Student: The target, transcription elongation factor 1 homolog, has this sequence: MGKRKSSSKKPTGSKRPPPLDTVFTCLFCNHEKAVSCKIDEKARIGYLSCKICGQKFSADTNPLDQPIDVYSLWIDACEDVANEQER

The starting binder is an antibody Fv: VH: QVQLVQSGAEVKKPGSSVKVSCKASGGTINNYIVSWVRQAPGQGLEYLGWINVEYDYTKYNEKFKGRVTITADKSTSTAYMELSSLRSEDTAVYYCARGPYDFDLDEDNRDYWGQGTMVTVSS VL: DVVMTQSPLSLPVTLGQPASISCRSSQSFVGGRRWLFFYWFQQRPGQSPRRLIYKVSTRDSGVPDRFSGSGSGTDFTLKISRVEAEDVGVYYCMQELNGSYTFGQGTKLEIK

Computed backbone of the complex, before any changes:
């Protein structure tokens, strides 16, 4: 495992790479960058909320999960509900 | 310090409409959710809908099927709920409440409730 | 449609004694999900409702620690460890699902 350099070292003359996304498009209201995902590492719970339409979701997370993984769990849960309603 | 003050009691005939106001003082509604809840005499609480004031986004209880319209005026920090095609079953106290978008992120996560507005529908 | 069923509907309690109110949701999440969008409200006589608990068990600011919430799946409980005169009123559970709120029928707490 390589050591990381201090925060004072940044590429000169280039854009920073974007951070991993923690905001996403909402599946219900279709607004971009409306859904926030975060993980409580101590409790191993992922949280999701839409700042516009109020959709909320929570689920257990694995130790290496990232905010995008919470978003994926939410998509899966929404698909499960939609499939159940068609039955 | 935040206080929601609602408009006064109303007596209405069936088939008409009512519009109840909810004004914030000592604070604002502009960065919050304003919800509307009613309570018929001797009965429990029933959700009508809410507005995300910042984004002008509304969500309604489907039971009311387009009879409810919720709006807000940012400049006066006032929310409104209009209920149309009134029926005697709509006789209730109507409450507004201000709450956060996100309990962990919003500056003030307390709920604040208006005093209630009695709407009586009778022929 | 979600239905929230409270029990009991009427709860007479002696001052200083514990009280317990149950709420059952007709719908729960499964498959590793947690039910965190569950609330308790209090309405004192002649007053507007007040939220006591959010996220199943988190007390709102200013709510005495004699109030506690618990539960999972479809079954949730509000407990008052020692009932005081100011606790008289009606208690409502509420579930939030897809931005929609569903209240229970209410439990009227009275002092014997």
């Amino acid at each position: 495992m390589g050591k990381r350099k201090s925060s004072s070292k940044k590429p000169t003359g280039s854009k920073r790479p974007p951070p991993l996304d923690t905001v996403f498009t909402c599946l219900f209201c279709n607004h971009e960058k409306a859904v926030s995902c975060k993980i409580d590492e101590k409790a191993r719970i992922g949280y999701l909320s839409c700042k516009i339409c109020g959709q909320k979701f929570s689920a257990d997370t694995n130790p290496l999960d990232q905010p995008i993984d919470v978003y994926s769990l939410w998509i899966d849960a929404c698909e499960d509900v939609a499939n159940e309603q068609e039955r | 310090q935040v206080q929601l003050v609602q408009s006064g009691a109303e007596v209405k005939k069936p088939g008409s409409s009512v519009k109840v106001s909810c004004k914030a003082s000592g604070g604002t509604i502009n960065n919050y959710i304003v919800s509307w809840v009613r309570q018929a005499p001797g009965q429990g609480l029933e959700y009508l809908g809410w507005i995300n004031v910042e984004y002008d986004y509304t969500k309604y209880n489907e039971k009311f099927k387009g009879r409810v319209t919720i709006t807000a005026d940012k400049s006066t920090s006032t929310a409104y709920m209009e209920l149309s095609s009134l029926r005697s079953e709509d006789t209730a106290v109507y409450y507004c409440a201000r709450g956060p978008y996100d309990f962990d992120l919003d500056e003030d996560n307390r709920d604040y409730w208006g005093q209630g507005t009695m709407v009586t529908v009778s022929s | 449609d979600v239905v929230m069923t409270q029990s009991p509907l009427s709860l007479p309690v002696t001052l200083g004694q514990p009280a317990s109110i149950s709420c059952r949701s007709s719908q729960s999440f499964v498959g590793g999900r947690r039910w965190l969008f569950f609330y308790w409200f209090q309405q004192r006589p002649g007053q507007s409702p007040r939220r006591l608990i959010y996220k199943v068990s988190t007390r709102d600011s200013g709510v005495p620690d004699r109030f506690s919430g618990s539960g999972s799946g479809t079954d949730f409980t509000l407990k008052i460890s020692r009932v005081e005169a100011e606790d008289v009123g009606v208690y409502y559970c509420m579930q939030e699902l897809n931005g929609s709120y569903t209240f229970g029928q209410g439990t009227k707490l009275e002092i014997k």

Where do they meet?

Tutor: Every structure and outcome here is a computer prediction, with nothing measured. Numbering runs sequentially along each chain.

Heavy-chain Trp50, Asn52, Tyr55 and Tyr57, in CDR-H2, gather around target Lys51 to Gly54, while Asp102 and Asp104, in CDR-H3, form salt bridges with target Lys38. Light-chain CDR-L1, including Gly32, Arg33, Arg34 and Phe37, follows the target strand from Lys56 to Asp60. Light-chain Glu96, in CDR-L3, pairs with target Lys56.

Student: How does the first trial fare, with heavy-chain Tyr57 to Val and Tyr101 to Phe, plus light-chain Phe37 to Leu?

Tutor: It is predicted to be harmful. Tyr57 rests on target Ile52 and Cys53, Phe37 lies against target Lys56 and Phe57, and Tyr101 only grazes the site. Smaller side chains may cover less surface, but the variant has no reliable pose to confirm that.

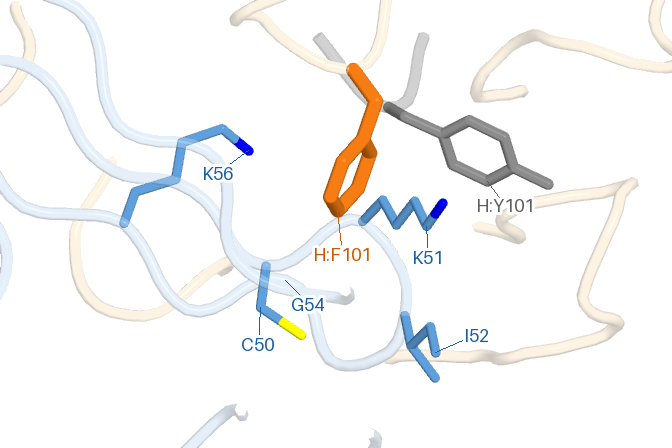
Heavy-chain Tyr101 to Phe, with the old side chain gray, the new one orange, and target residues including Lys51 and Lys56 blue. Each close-up shows one of several predicted models, with close polar atoms joined by dashes; a bond that most other predictions lack is treated as absent in the text.

Student: What about heavy-chain Asn52 to Tyr with light-chain Arg34 to His?

Tutor: That pair is predicted to be very harmful. Asn52 hydrogen-bonds to the backbone of target Lys51 and Ile52. Arg34 touches target Ile45, bonds through its backbone to Ser58 and pairs with Asp60. The new contacts are uncertain, but a mostly neutral histidine probably cannot replace that salt bridge.

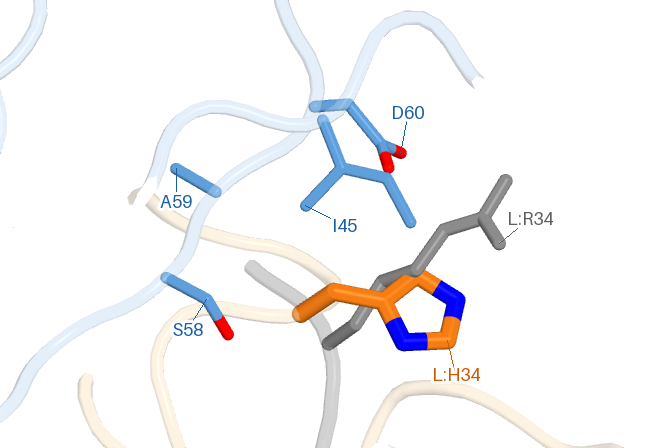
Light-chain Arg34 to His, beside target Ile45, Ser58 and Asp60.

Student: And heavy-chain Tyr101 to Phe and Asp102 to Tyr, with light-chain Arg34 to Gly?

Tutor: These are predicted to be harmful. They remove charges that pair with target Lys38 and Asp60. No dependable pose emerges, and the blame cannot be divided.

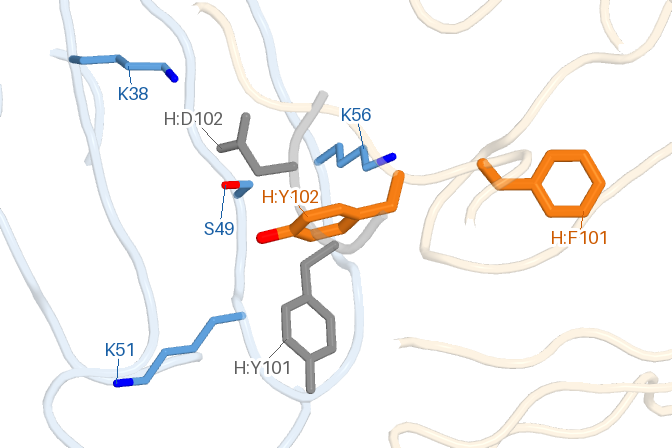
Heavy-chain Asp102 to Tyr and Tyr101 to Phe, laid onto the earlier pose near target Lys38 and Lys51.

Student: What comes of heavy-chain Asn52 to Glu with light-chain Arg34 to Thr?

Tutor: The trial is predicted to be severely harmful. Its geometry is unresolved, but glutamate's side chain cannot donate hydrogen bonds as asparagine's does, and threonine offers target Asp60 no positive charge.

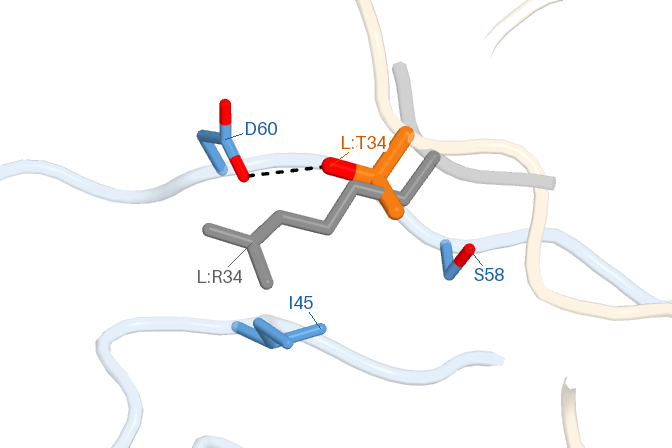
Light-chain Arg34 to Thr, with target Ile45, Ser58 and Asp60.

Student: How about heavy-chain Tyr57 to Thr and light-chain Phe37 to Leu?

Tutor: They are predicted to be harmful. The rings lying on target Ile52 and Cys53, and on Lys56 and Phe57, disappear again. Lost packing is plausible, though the variant cannot be placed with confidence.

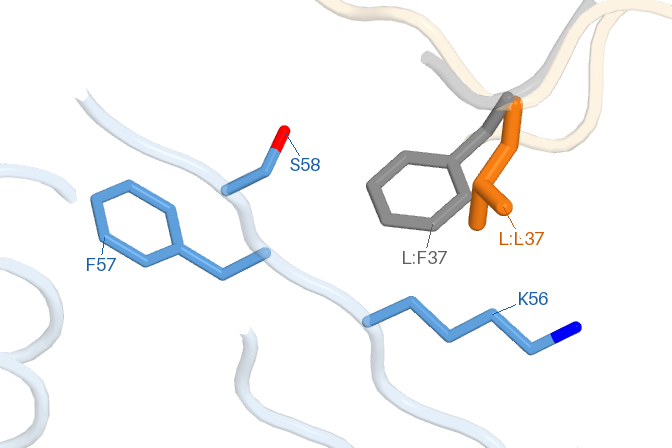
Light-chain Phe37 to Leu, laid onto the earlier pose by target Lys56, Phe57 and Ser58.

Student: And heavy-chain Asn52 to Tyr, with light-chain Gly32 to His and Arg34 to Trp?

Tutor: This set is predicted to be very harmful, so the starting design remains the incumbent. Besides disturbing Asn52 and Arg34, it adds bulk where Gly32 shares a backbone hydrogen bond with target Asp60. Without a trustworthy pose, crowding is only a guess.

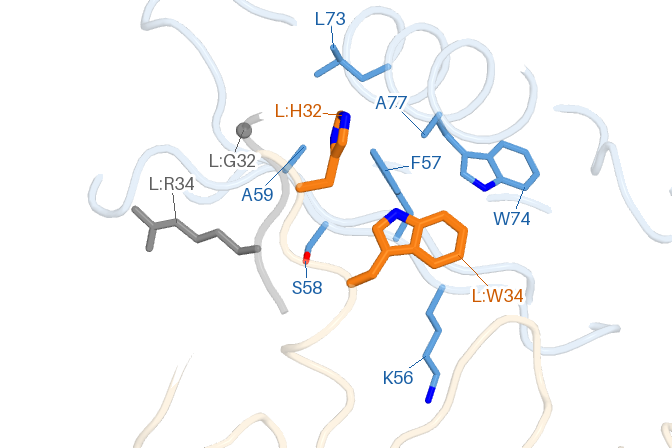
Light-chain Arg34 to Trp and Gly32 to His, laid onto the earlier pose near target Phe57, Ser58 and Ala59.

Student: What about heavy-chain Asp102 to Tyr with light-chain Gly99 to Ala?

Tutor: Together they are predicted to be helpful, and both enter the incumbent. Tyr102 trades the salt bridge with target Lys38 for packing against Lys51, whose long hydrocarbon stem can suit a ring. Ala99, in CDR-L3, settles on target Gly54, which glycine hardly reaches. These gains apparently outweigh heavy-chain Trp50 leaving target Gly54 and light-chain Asn98 leaving target Gln55.

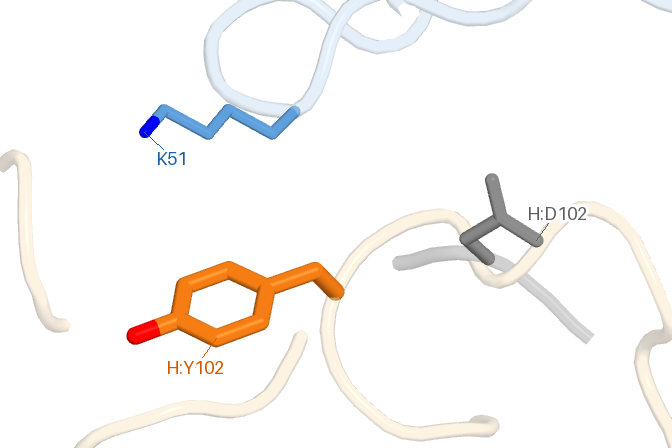
Heavy-chain Asp102 to Tyr beside target Lys51, with the old binder laid onto the new pose.

Student: How do heavy-chain Tyr57 to Phe and light-chain Ala99 to Leu compare with that?

Tutor: They are predicted to be harmful. The ring keeps target Ile52 and Cys53, and leucine spreads across target Cys53, Gly54 and Gln55, but light-chain Arg33 loses target Phe57. Leucine may be too bulky, or the hydroxyl may matter; the contacts don't settle it.

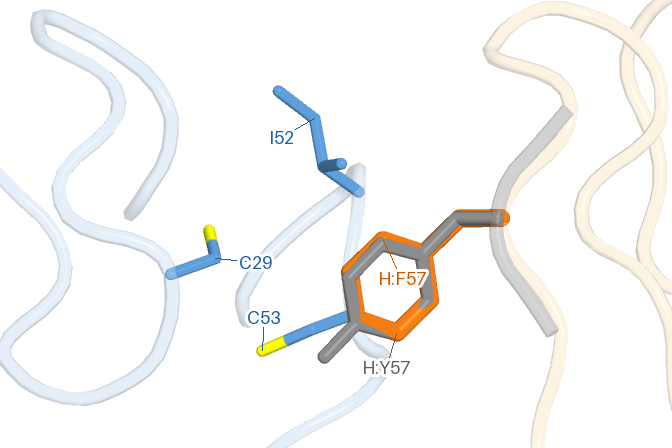
Heavy-chain Tyr57 to Phe, with target Cys29, Ile52 and Cys53.

Student: And heavy-chain Tyr57 to Glu, with light-chain Phe37 to Val and Tyr39 to Gln?

Tutor: That trial is predicted to be strongly harmful. Three rings go: two that lie against the target, and Tyr39, which just brushes target Lys56. No credible pose results, but glutamate seems a poor partner for nonpolar target Ile52.

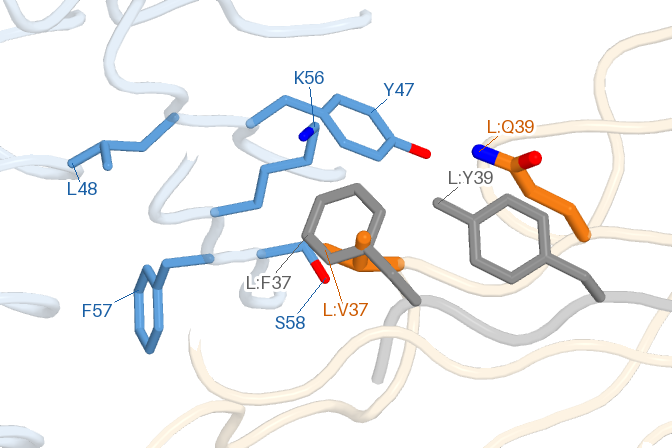
Light-chain Phe37 to Val and Tyr39 to Gln, near target Tyr47, Lys56 and Phe57.

Student: What do heavy-chain Leu105 to Ile and Glu107 to Tyr do in CDR-H3?

Tutor: They are predicted to be harmless, with no gain, so the incumbent stays. Isoleucine keeps leucine's packing on target Tyr47, Leu48 and Ser49 and adds Lys38, while light-chain Lys55 loses target Tyr47. Position 107 makes no lasting contact either way.

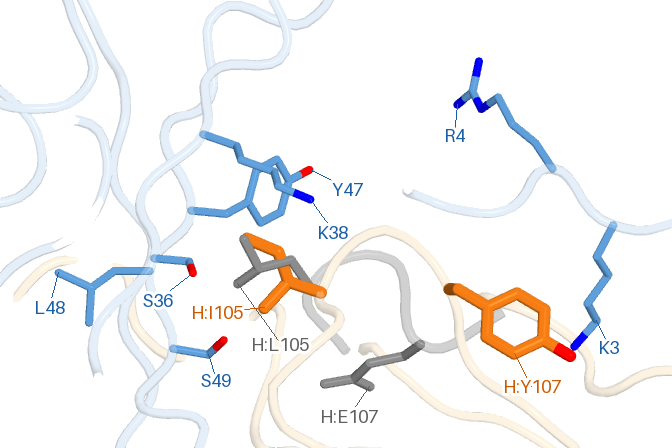
Heavy-chain Leu105 to Ile and Glu107 to Tyr, with target Lys38, Tyr47, Leu48 and Ser49.

Student: And heavy-chain Leu105 to Asn with light-chain Phe37 to Val?

Tutor: This pair is also predicted to be harmless, and is not kept. The binder shifts, Asn105 lets go of the target, and Val37 retains target Lys56 but loses Phe57 and Ser58. The contacts don't explain why so little changes overall.

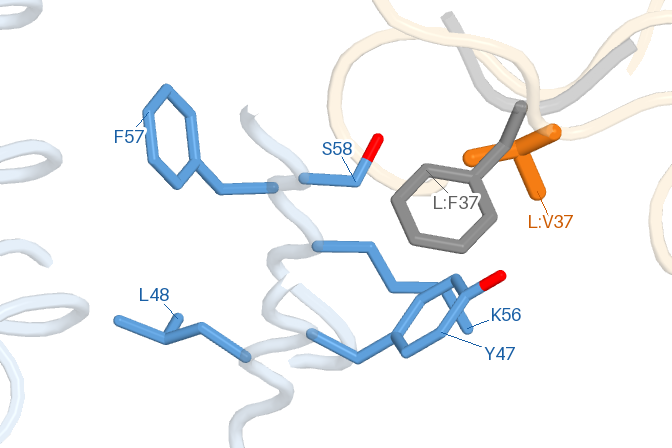
Light-chain Phe37 to Val, beside target Lys56, Phe57 and Ser58.

Student: What about heavy-chain Pro100 to Asp, with light-chain Phe37 to Tyr and Phe38 to Leu?

Tutor: The combination is predicted to be helpful and becomes the incumbent. In a shifted pose, Tyr37 stays on target Lys56 and exchanges packing on Phe57 and Ser58 for a hydrogen bond to the Phe57 backbone. The other two positions have no stable target contact before or after, so any contribution may come through loop shape.

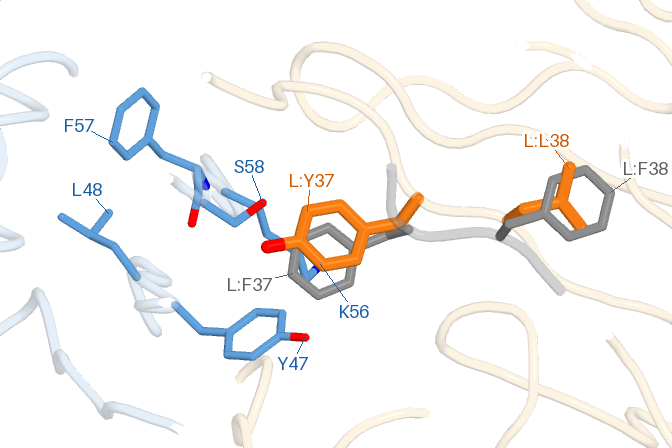
Light-chain Phe37 to Tyr and Phe38 to Leu near target Lys56 and Phe57, with the old binder laid onto the new pose.

Student: How do heavy-chain Asn52 to Asp and Tyr55 to Trp fare?

Tutor: They are predicted to be very harmful. Aspartate matches asparagine's size but lacks its donor for the backbone of target Lys51 and Ile52. Tryptophan may also fit poorly where Tyr55 meets Ile52. The pose is too uncertain to tell.

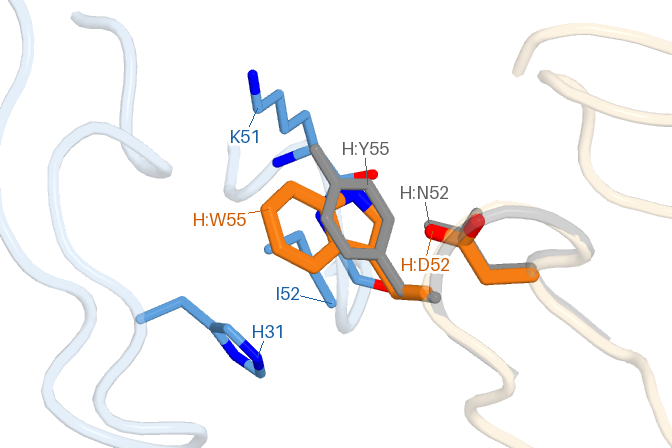
Heavy-chain Tyr55 to Trp and Asn52 to Asp, laid onto the earlier pose by target His31, Lys51 and Ile52.

Student: And heavy-chain Tyr101 to Ser, with light-chain Gly32 to Ile and Arg34 to Pro?

Tutor: These swaps are predicted to be severely harmful. Proline loses arginine's bonds to target Ser58 and Asp60. Ile32 moves its backbone bond from target Asp60 to Ser58 and touches Phe57 and Ala59. Light-chain Arg33 picks up Asp60, but as the binder shifts, heavy-chain Phe103 loses target Ser49, Ile52 and Cys53. Position 101 has no firm contact in either design.

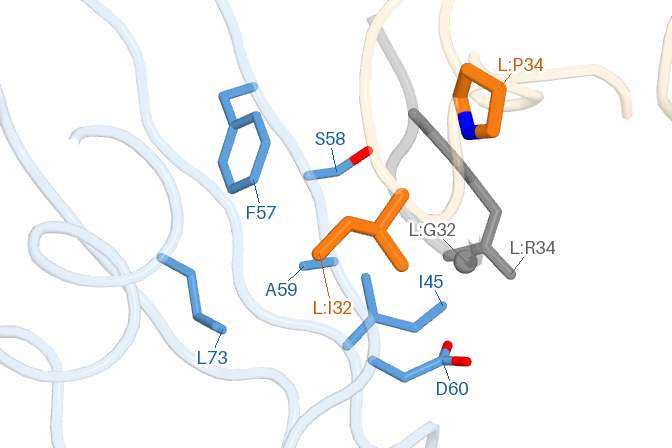
Light-chain Gly32 to Ile and Arg34 to Pro, with target Phe57, Ser58, Ala59 and Asp60.

Student: What if light-chain Gly32 to Ile and Arg34 to Pro come alone?

Tutor: They are still predicted to be severely harmful, so the damage doesn't require Ser101. Both bonds to target Asp60 vanish, Ile32 sits free, and Pro34 packs and bonds with target Phe57. Heavy-chain Phe103 loses target Ser49, Lys51 and Ile52, suggesting that altering CDR-L1 can unseat CDR-H3.

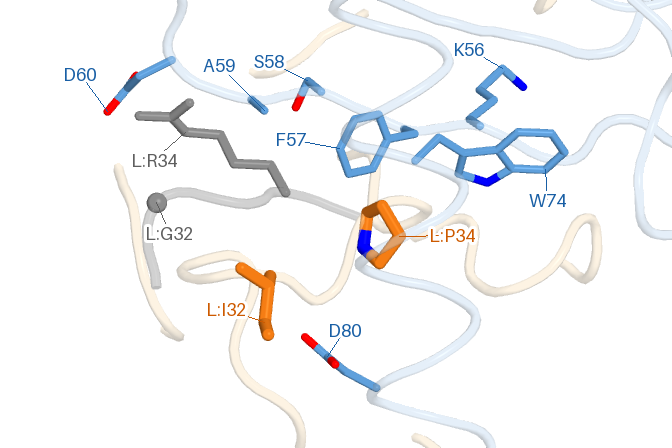
Light-chain Arg34 to Pro and Gly32 to Ile, near target Phe57, Ser58 and Asp60.

Student: How about heavy-chain Ile33 to Val with light-chain Tyr37 to Phe?

Tutor: This trial is predicted to be helpful, and both swaps are kept. Phe37 gives up the hydrogen bond and lies against target Tyr47, Lys56, Phe57 and Ser58, a surface that may suit a plain ring. The pose adjusts: heavy-chain Asp104 pairs with target Lys38, and heavy-chain Leu105 moves from target Ser36 and Ser49 to Lys56. Position 33, in CDR-H1, holds no steady contact either way, but could act indirectly.

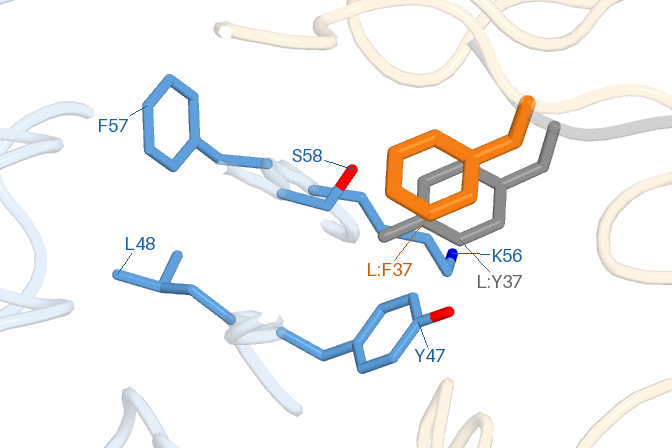
Light-chain Tyr37 to Phe, with target Tyr47, Lys56, Phe57 and Ser58.

Student: And heavy-chain Phe103 to Tyr with light-chain Gly32 to Leu?

Tutor: The two are predicted to be harmful. Phe103 bonds through its backbone to target Ser49 and nestles against Lys51, Ile52 and Gly54; in the altered pose, Tyr103 keeps none of this. Leu32 finds no hold where glycine skims the target strand. Either added bulk could displace the binder.

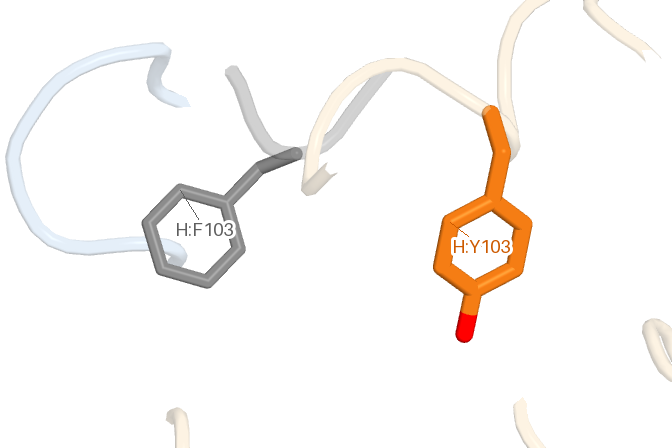
Heavy-chain Phe103 to Tyr, with the old binder laid onto the new pose and no target residue close enough to draw.

Student: What about heavy-chain Asp100 to Pro and Tyr102 to Asp, with light-chain Phe37 to Tyr?

Tutor: Those reversals are predicted to be very harmful. Asp102 hydrogen-bonds to target Ser49 instead of covering Lys51, and Tyr37 loses target Tyr47 and Ser58. The binder moves, and although heavy-chain Tyr101 reaches target Lys51, heavy-chain Phe103 loses target Ser49, Lys51 and Ile52, which may account for much of the cost.

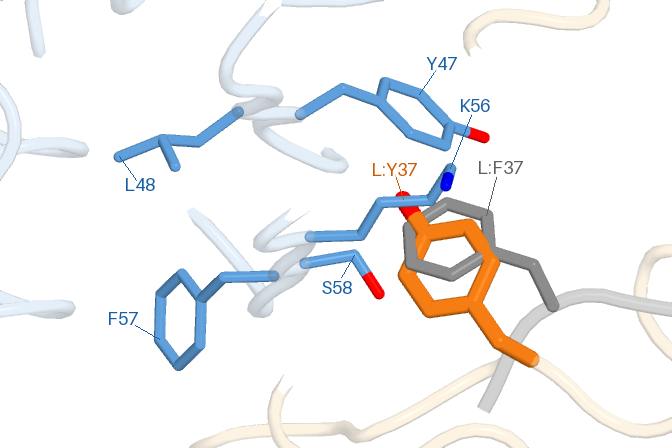
Light-chain Phe37 to Tyr, beside target Tyr47, Lys56, Phe57 and Ser58.

Student: Which design is best overall?

Tutor: The incumbent, with this sequence: VH: QVQLVQSGAEVKKPGSSVKVSCKASGGTINNYVVSWVRQAPGQGLEYLGWINVEYDYTKYNEKFKGRVTITADKSTSTAYMELSSLRSEDTAVYYCARGDYYFDLDEDNRDYWGQGTMVTVSS VL: DVVMTQSPLSLPVTLGQPASISCRSSQSFVGGRRWLFLYWFQQRPGQSPRRLIYKVSTRDSGVPDRFSGSGSGTDFTLKISRVEAEDVGVYYCMQELNASYTFGQGTKLEIK

It carries heavy-chain Ile33 to Val, Pro100 to Asp and Asp102 to Tyr, plus light-chain Phe38 to Leu and Gly99 to Ala. Its predicted binding is far better than the starting design's, with moderate confidence in the interface.

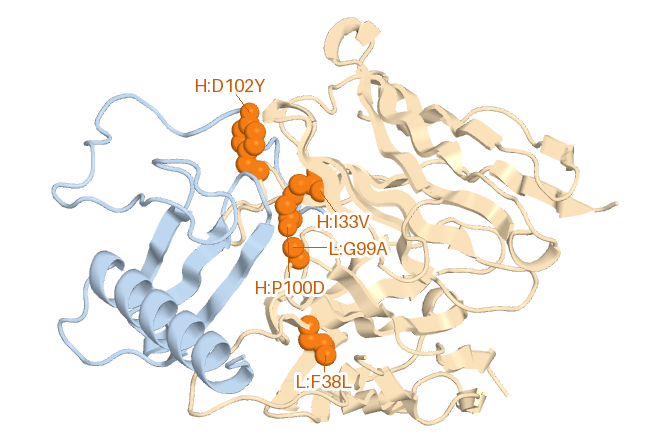
The final complex, with the target pale blue, the binder pale orange and side chains that differ from the start as orange spheres.

Student: So what does this target want from a binder?

Tutor: Around target Lys51 to Gly54, the predictions favor aromatic cover from heavy-chain Trp50, Tyr55, Tyr57, Tyr102 and Phe103, a small hydrogen-bond donor at heavy-chain Asn52, and compact light-chain Ala99. Along the adjoining strand they lean toward light-chain Phe37, although that position and heavy-chain Leu105 tolerate some variation.

They also favor complementary charges. Heavy-chain Asp104 and Asp106 meet target Lys38, heavy-chain Glu107 meets target Lys10, light-chain Glu96 meets target Lys56, and light-chain Arg33 meets target Asp80.

They disfavor dislodging heavy-chain Phe103, or replacing heavy-chain Asn52 or Tyr57. The same goes for light-chain Gly32 and Arg34, though neither is a firm contact in the final pose. Because the swaps come in groups, these preferences are better supported for combinations than for any single residue.